Designing a minibinder against a HypC/HybG/HupF family chaperone

The surface this binder covers consists of one face of a long helix, the N-terminal loop beside it and a few neighbouring strand and loop residues. It belongs to a HypC/HybG/HupF family hydrogenase formation chaperone from the TACK group.

The target sequence is: MCLGIPARIVNVKGDRAVVDFGGVTREVDTSLIEVSPGDYVIVHAGIVISKVDREEAEETLKLLKEIVEAISGREGPDG

The starting binder, 94 residues long, is: SLAHLSEHAFLAALGFFLYKWLKAKKAHEGSKEVDKDIERKIRMIKKFIDKQFPKKAKDIKKKMDEISALDVDDPDFDKKHDKLKAELVAIANN

Predicted structure:
């Protein structure tokens, strides 16, 4: 099962949109919820499932990156 | 990447994050700045857990608390952490 991850809508093309997960962009399905550029959303399994508050989304994204990078960062920048 | 983060991968990363937090807390014993930052992050993680794992959140948070209560100076610290981390990750199977 996948997590629902916050993202920012960058542009919208019909039933699809490009979203930004804080530096990584992906195309997602927006057929369930109308969205506009600048909206913050939750993406689950490549599908937008809800809108979320900007501040909450940004804080959550920052935190998720820190948690995931803890595994990658155990070698550190120097080695 | 965040785009394809599974429940198992997230819980594994969380377990390791808590390990690093415990080590950092011990290394900076008494630092209010380090303690406040860690506490803020733990609150945010628990809020995220409530939203992402509505049926599993209680079990996940209980395991997080058990990991956080480990004594870094315990000779068996790493072994106990490994066991609790494995149990944390296993909650994704429930």
């Amino acid at each position: 099962m996948c997590l629902g991850i916050p993202a920012r809508i960058v542009n919208v093309k019909g039933d699809r949109a490009v979203v930004d997960f804080g530096g990584v962009t992906r195309e997602v399905d927006t057929s369930l919820i109308e969205v506009s550029p600048g909206d913050y959303v939750i993406v689950h399994a490549g599908i937008v499932i809800s809108k979320v508050d900007r501040e909450e989304a940004e804080e959550t994204l920052k935190l998720l990156k820190e948690i995931v990078e803890a595994i990658s960062g155990r070698e550190g920048p120097d080695g | 990447s965040l785009a394809h983060l599974s429940e198992h991968a997230f819980l594994a990363a969380l377990g390791f994050f808590l390990y690093k937090w415990l080590k950092a807390k011990k290394a900076h014993e008494g630092s209010k700045e380090v303690d406040k930052d860690i506490e803020r992050k733990i609150r945010m993680i628990k809020k995220f857990i409530d939203k992402q794992f509505p049926k599993k959140a209680k079990d996940i948070k209980k395991k997080m608390d058990e990991i956080s209560a480990l004594d870094v100076d315990d000779p068996d610290f790493d072994k106990k952490h490994d066991k609790l981390k494995a149990e944390l990750v296993a909650i994704a199977n429930n």

All structures and binding effects here are computed predictions, not experimental findings. Each step mutates the binder and is compared with the baseline, the best design so far.

Phe16, in the binder's first helix, rests on target Ala70, Ile71 and Arg74, while Trp21 has no lasting contact. If Phe16Glu/Trp21Met is introduced, is binding predicted to drop? No, it is predicted to rise, and this becomes the baseline. Glu16 keeps target Ala70 and forms a salt bridge with target Arg74, which binder Tyr19 now touches too. Charge pairing is a plausible reason, but neither mutation is tested alone.

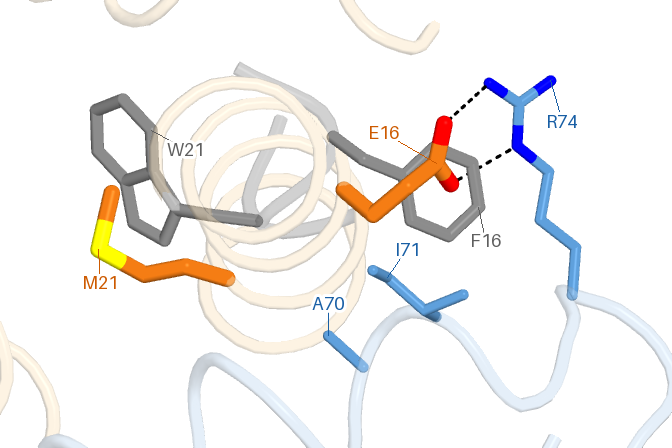
Phe16Glu/Trp21Met near target Ala70, Ile71 and Arg74, with old side chains gray, new ones orange and target residues blue. Only one of the repeated predictions is pictured each time, with dashes for its possible hydrogen bonds; the text follows the consensus of the predictions, so the two can differ.

Binder Leu2, in the opening loop, touches target Leu64, and binder Lys41, in the second helix, pairs with target Glu66. How does Leu2Pro/Lys41Arg change binding? It erodes predicted binding. Arg41 keeps the salt bridge and Pro2 adds target Ile5 and Val68, but binder Ala3 and Leu5 lose their packing against target Arg26 and Leu3, respectively. Rigid proline may distort the loop, though arginine could share the blame.

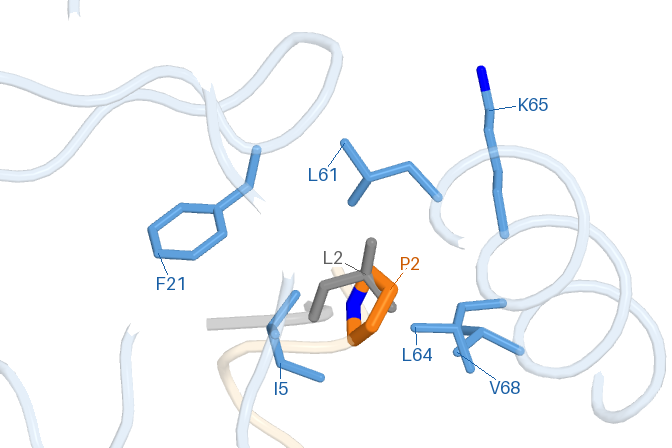
Leu2Pro near target Ile5, Leu64 and Val68.

Binder Ile45, in the second helix, lies against target Leu63 and Ile67. Does Ile45Ala hurt or help? Neither, in the prediction, so the baseline stands. Alanine only grazes those residues, while binder Lys41 now leans on target Glu66. Isoleucine's bulk seems dispensable.

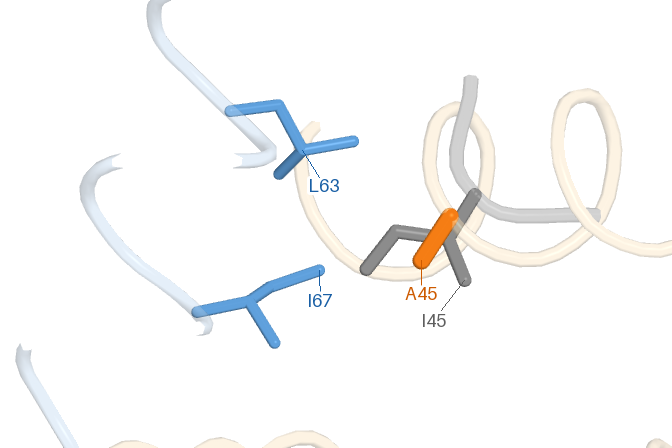
Ile45Ala opposite target Leu63 and Ile67.

The binder's loop residue Ala3 meets target Phe21 and Arg26, its Tyr19 meets target Arg74, and its Ile45 still meets target Leu63 and Ile67. What does Ala3Glu/Tyr19Gln/Ile45Ala do to engagement? Stronger engagement is predicted, and all three mutations enter the baseline. Glu3 keeps target Phe21 and forms a salt bridge with target Arg26. Binder Gln19 and Lys20 let go of the target, and Ala45 hardly reaches it. Since Ile45Ala alone is neutral, the gain probably involves one or both of the others.

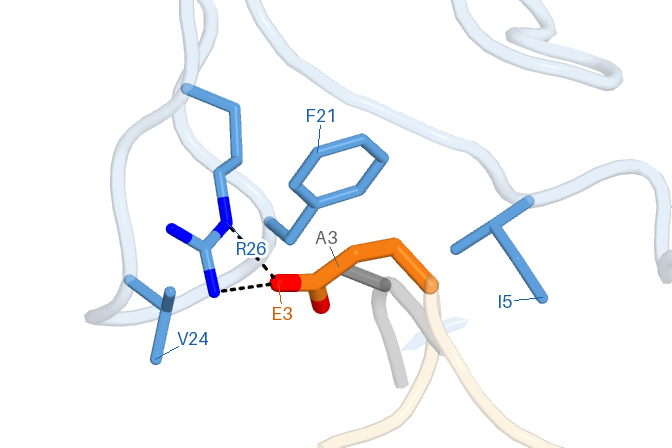
Ala3Glu near target Phe21, Val24 and Arg26.

Binder Glu3 now pairs with target Arg26, while binder His8, in the first helix, has no steady partner. How does Glu3Ala/His8Leu compare with the baseline? Its predicted affinity is a close match, and it is not kept. Ala3 retains target Phe21 without the salt bridge, and Leu8 stays out of contact. The bridge may be worth little, or gains elsewhere, including a backbone hydrogen bond from binder Glu7 to target Met1, may offset its loss.

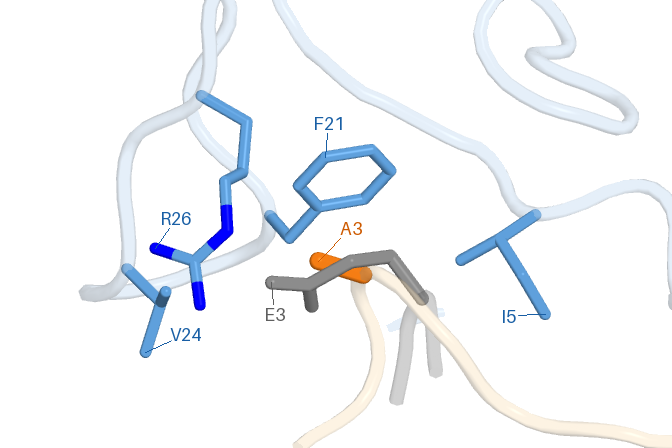
Glu3Ala near target Phe21, Val24 and Arg26.

Binder Phe10, in the first helix, sits among target Leu3, Leu64 and Ile67. Would Phe10Thr lower binding? Yes, a large drop is predicted, and the binder cannot be placed reliably. Small, polar threonine probably cannot replace a ring that spans hydrophobic residues of both the target's loop and its helix.

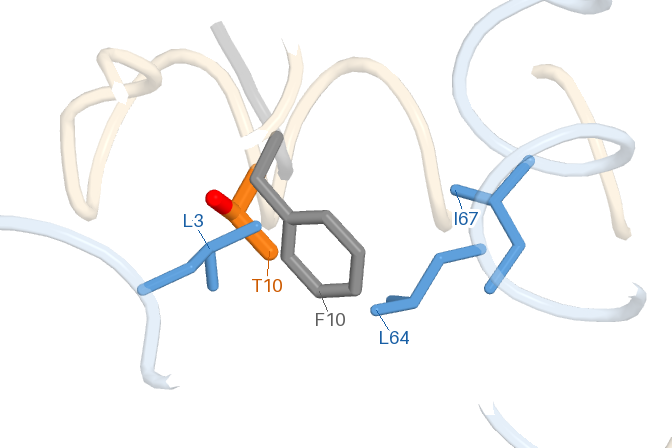
Phe10Thr among target Leu3, Leu64 and Ile67.

Binder His4, in the opening loop, brushes target Arg26, and binder Ala45 brushes target Leu63 and Ile67. What effect does His4Ile/Ala45Val have? It weakens predicted binding. Ile4 finds no lasting partner, while Val45 settles against target Leu63. Since position 45 accepts both alanine and isoleucine, replacing the histidine is the likelier cause, although this step does not isolate it.

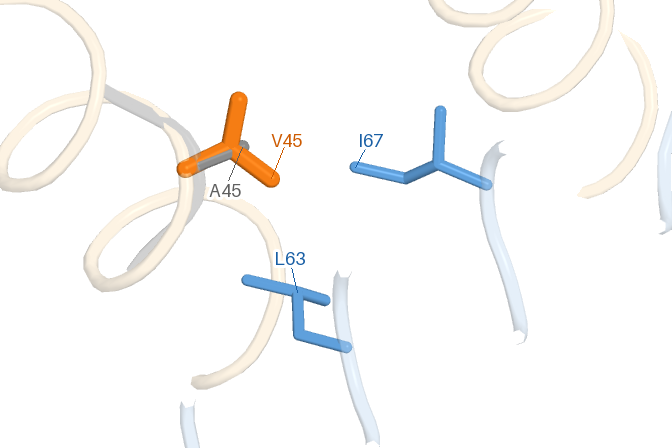
Ala45Val opposite target Leu63 and Ile67.

In the binder's first helix Ala12 skims target Ile71, and in its second Phe48 rests on target Thr60 and Leu64. Does Ala12Asn/Phe48Trp help or hurt? It is predicted to hurt. Asn12 remains marginal, and Trp48 keeps both partners and adds target Leu3. The contacts do not explain the loss; the larger ring may fit awkwardly, or asparagine may destabilize the helix.

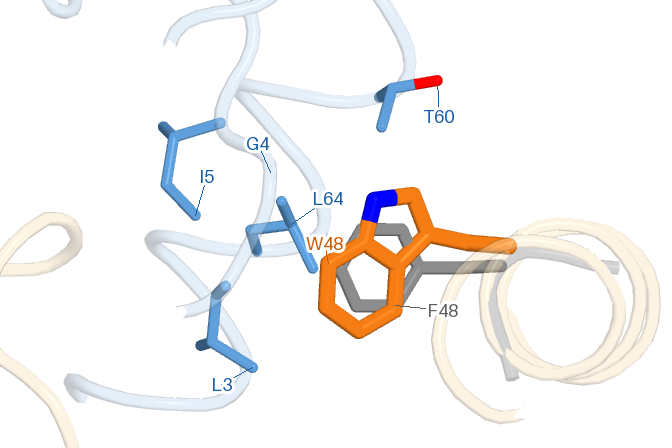
Phe48Trp near target Leu3, Thr60 and Leu64.

Binder His4 grazes target Arg26, and binder Phe10 meets target Leu3, Leu64 and Ile67. Gln52, ending the binder's second helix, touches target Leu3 and hydrogen-bonds to the backbone of target Gly4. What follows for engagement from His4Leu/Phe10Met/Gln52Arg? Far weaker engagement is predicted, with no trustworthy bound arrangement. Loss of the ring at position 10 would fit the threonine result, but any of the three could contribute.

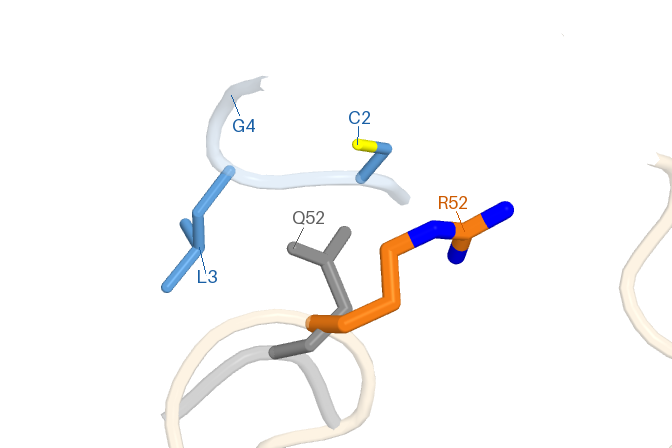
Gln52Arg beside target Cys2, Leu3 and Gly4.

With binder Phe48 on target Thr60 and Leu64, how does Phe48Tyr compare with the baseline? Predicted affinity is about equal, so phenylalanine stays. Tyrosine keeps both contacts and hydrogen-bonds to the backbone of target Gly4, while binder Glu3 slips off target Phe21. The new bond may only repay the cost of taking a hydroxyl out of water.

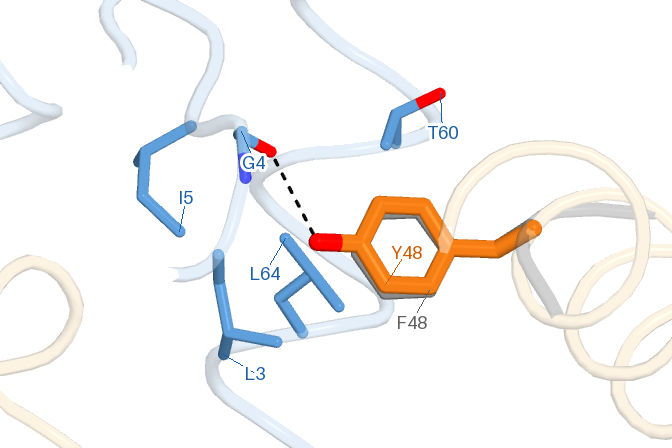
Phe48Tyr near target Gly4, Thr60 and Leu64.

Binder Ala13, in the first helix, nestles against target Ile67 and Ile71. Suppose Ala13Gly is made: is binding predicted to drop? No, it is predicted to stay level, and alanine remains. Glycine touches the target helix only lightly, while binder Leu5 gains target Val68 and binder Phe48 gains target Leu3. These adjustments may compensate for the missing methyl group.

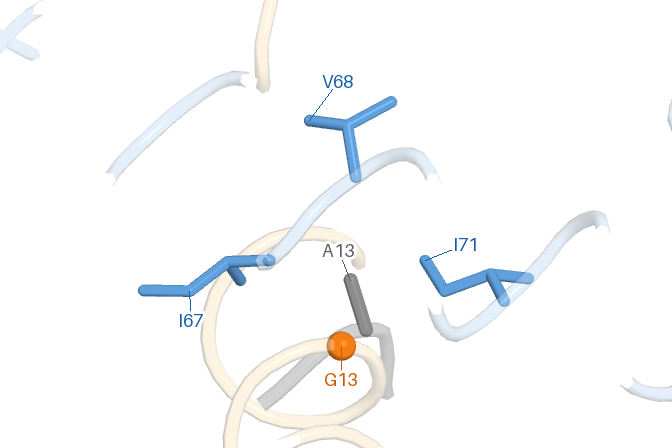
Ala13Gly facing target Ile67, Val68 and Ile71.

Starting from the same alanine against target Ile67 and Ile71, how does Ala13Trp change binding? It severely erodes predicted binding, leaving no dependable model of the complex. The helices probably lie too close here to admit an indole ring.

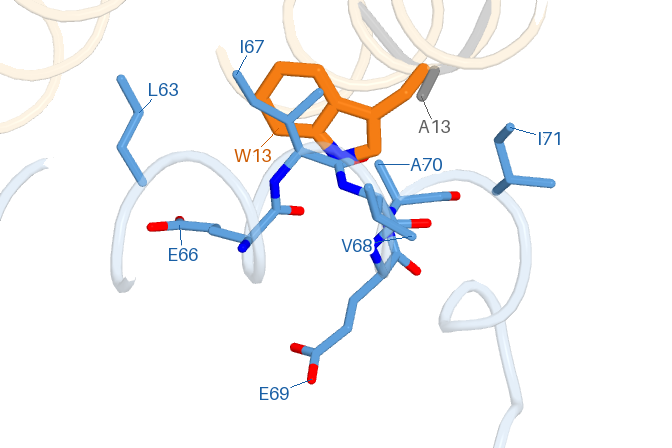
Ala13Trp laid onto the baseline's pose, near target Ile67, Ala70 and Ile71.

Does Phe48Met, which replaces the ring lying on target Thr60 and Leu64, hurt or help? It hurts predicted binding. Methionine keeps both partners and adds target Leu63, while binder Glu3 loses target Phe21. As tyrosine is tolerated, a flat six-membered ring seems to suit this patch better than a flexible chain.

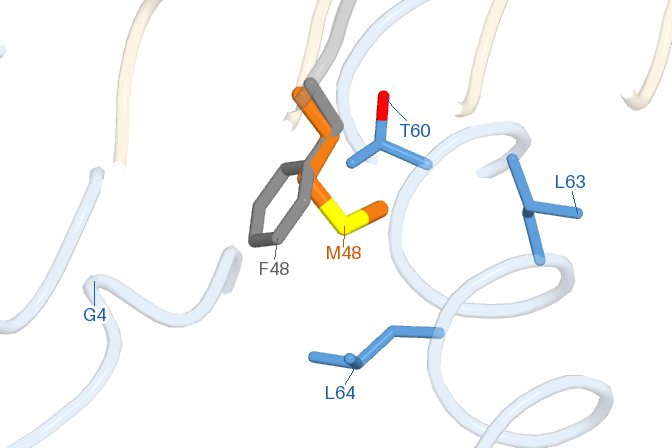
Phe48Met near target Thr60, Leu63 and Leu64.

Ala13Met lengthens the side chain facing target Ile67 and Ile71. What is the consequence for engagement? It is predicted to weaken. Met13 adds target Val68, but binder Phe53 loses target Leu3. Extra bulk may shift the binder, with flexible methionine accommodated more easily than tryptophan.

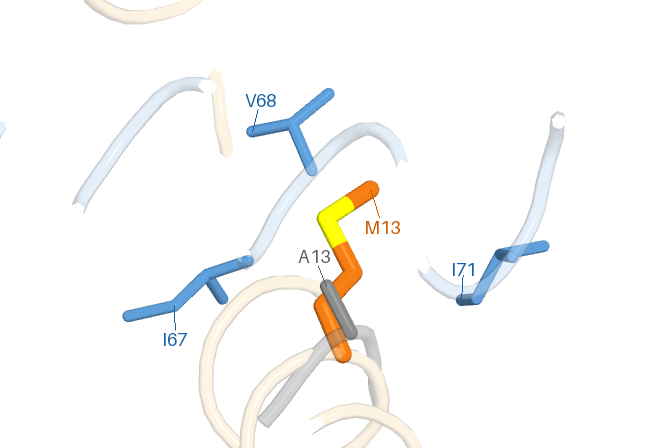
Ala13Met facing target Ile67, Val68 and Ile71.

Along the binder's second helix, Lys41 touches target Leu63 and pairs with target Glu66, Met44 covers target Glu59 and Leu63, and Ala45 skims target Leu63 and Ile67. How does Lys41Ile/Met44Val/Ala45Phe compare with the baseline? Its predicted affinity falls far short, and its placement is uncertain. Removing the charge, shortening residue 44 and crowding position 45 are all possible causes.

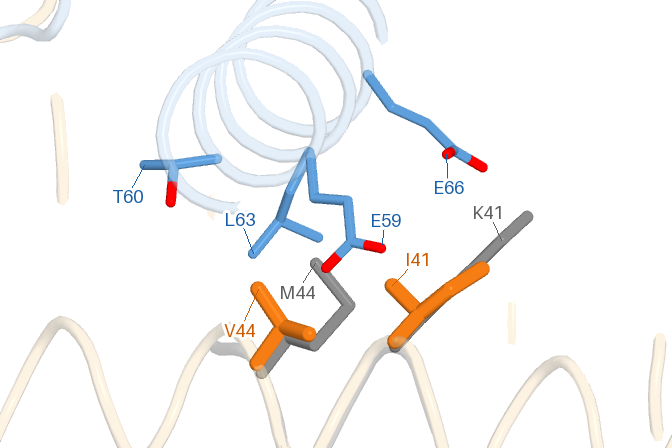
Lys41Ile/Met44Val laid onto the baseline's pose, near target Glu59, Leu63 and Glu66.

Take Ala45Trp alone, where alanine just reaches target Leu63 and Ile67. Is binding predicted to drop? Yes, by a large margin. Tryptophan presses on both residues, but binder Leu2, Glu16 and Phe17 lose target Ile5, Ala70 and Glu66, respectively. Such scattered losses suggest that the ring wedges the binder out of position.

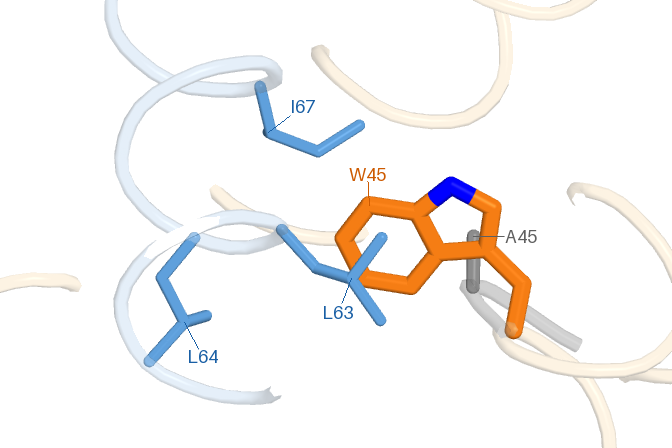
Ala45Trp opposite target Leu63, Leu64 and Ile67.

Binder Met21, in the first helix, makes glancing contact with target Glu66. What does Met21Tyr do to binding? It reduces predicted binding. Tyr21 has no steady partner, although contacts appear elsewhere, including a salt bridge from binder Arg40 to target Glu59. The contacts leave this result unexplained.

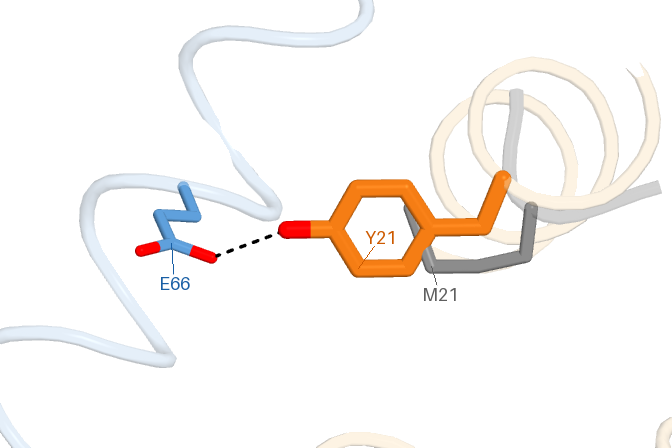
Met21Tyr near target Glu66.

Binder Glu3 engages target Phe21 and Arg26, binder Ala13 meets target Ile67 and Ile71, and binder Gln52 holds target Leu3 and Gly4. Does Glu3Ser/Ala13Arg/Gln52Tyr help or hurt? It is predicted to hurt greatly, and no reliable complex emerges. A long, charged arginine against two isoleucines is the leading suspect, given the other large residues tried at position 13, but it is not tested alone.

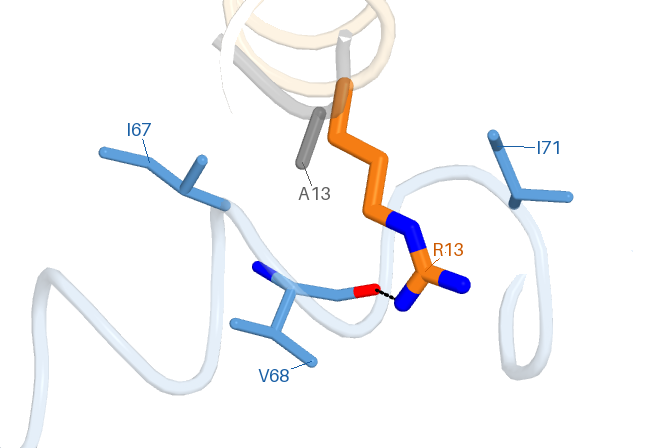
Ala13Arg facing target Ile67, Val68 and Ile71.

Binder Phe53, in the loop after the second helix, touches target Leu3. What should Phe53Met do to engagement? Stronger engagement is predicted, and this becomes the baseline. Met53 keeps target Leu3, while binder Gln52 releases it. Binder Leu5 gains a backbone hydrogen bond with that leucine and packs against target Ile5 and Val68. The more pliable side chain may let the two N-terminal loops settle together.

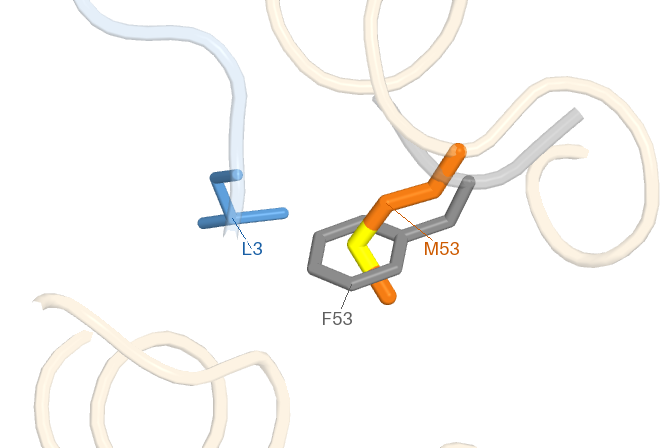
Phe53Met beside target Leu3.

The best design overall carries Ala3Glu/Phe16Glu/Tyr19Gln/Trp21Met/Ile45Ala/Phe53Met. It is predicted to bind far better than the start, with a confidently modelled interface.

Its sequence is: SLEHLSEHAFLAALGEFLQKMLKAKKAHEGSKEVDKDIERKIRMAKKFIDKQMPKKAKDIKKKMDEISALDVDDPDFDKKHDKLKAELVAIANN

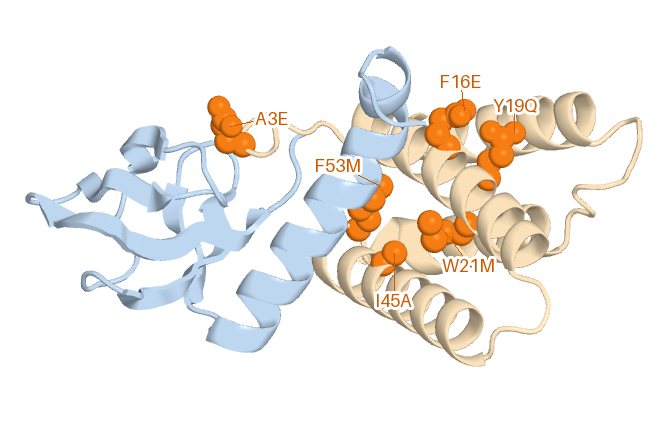
The whole final complex, with the target pale blue, the binder pale orange and side chains that differ from the start as orange spheres.

The predictions favor a binder that covers target Leu3, Leu63, Leu64, Ile67 and Ile71 with hydrophobic side chains of carefully matched size. On the binder, that means phenylalanine at position 10, phenylalanine or tyrosine at 48, alanine or glycine at 13, alanine or isoleucine at 45, and methionine at 53. In the best model, binder Leu5, Glu7 and Gln52 also hydrogen-bond to the backbone of the target's N-terminal loop.

Around this core, binder Glu3, Lys41 and Lys51 pair with target Arg26, Glu66 and Glu56, respectively, though no single pair is shown to be essential. Binder Glu16 and Met21 are favored together, even though the salt bridge to target Arg74 is absent from the final model. The predictions argue against removing the rings at binder positions 10 and 48, adding bulk at 13, or placing a large aromatic at 45 or tyrosine at 21. On this surface, a side chain that touches more of the target does not necessarily fit it better.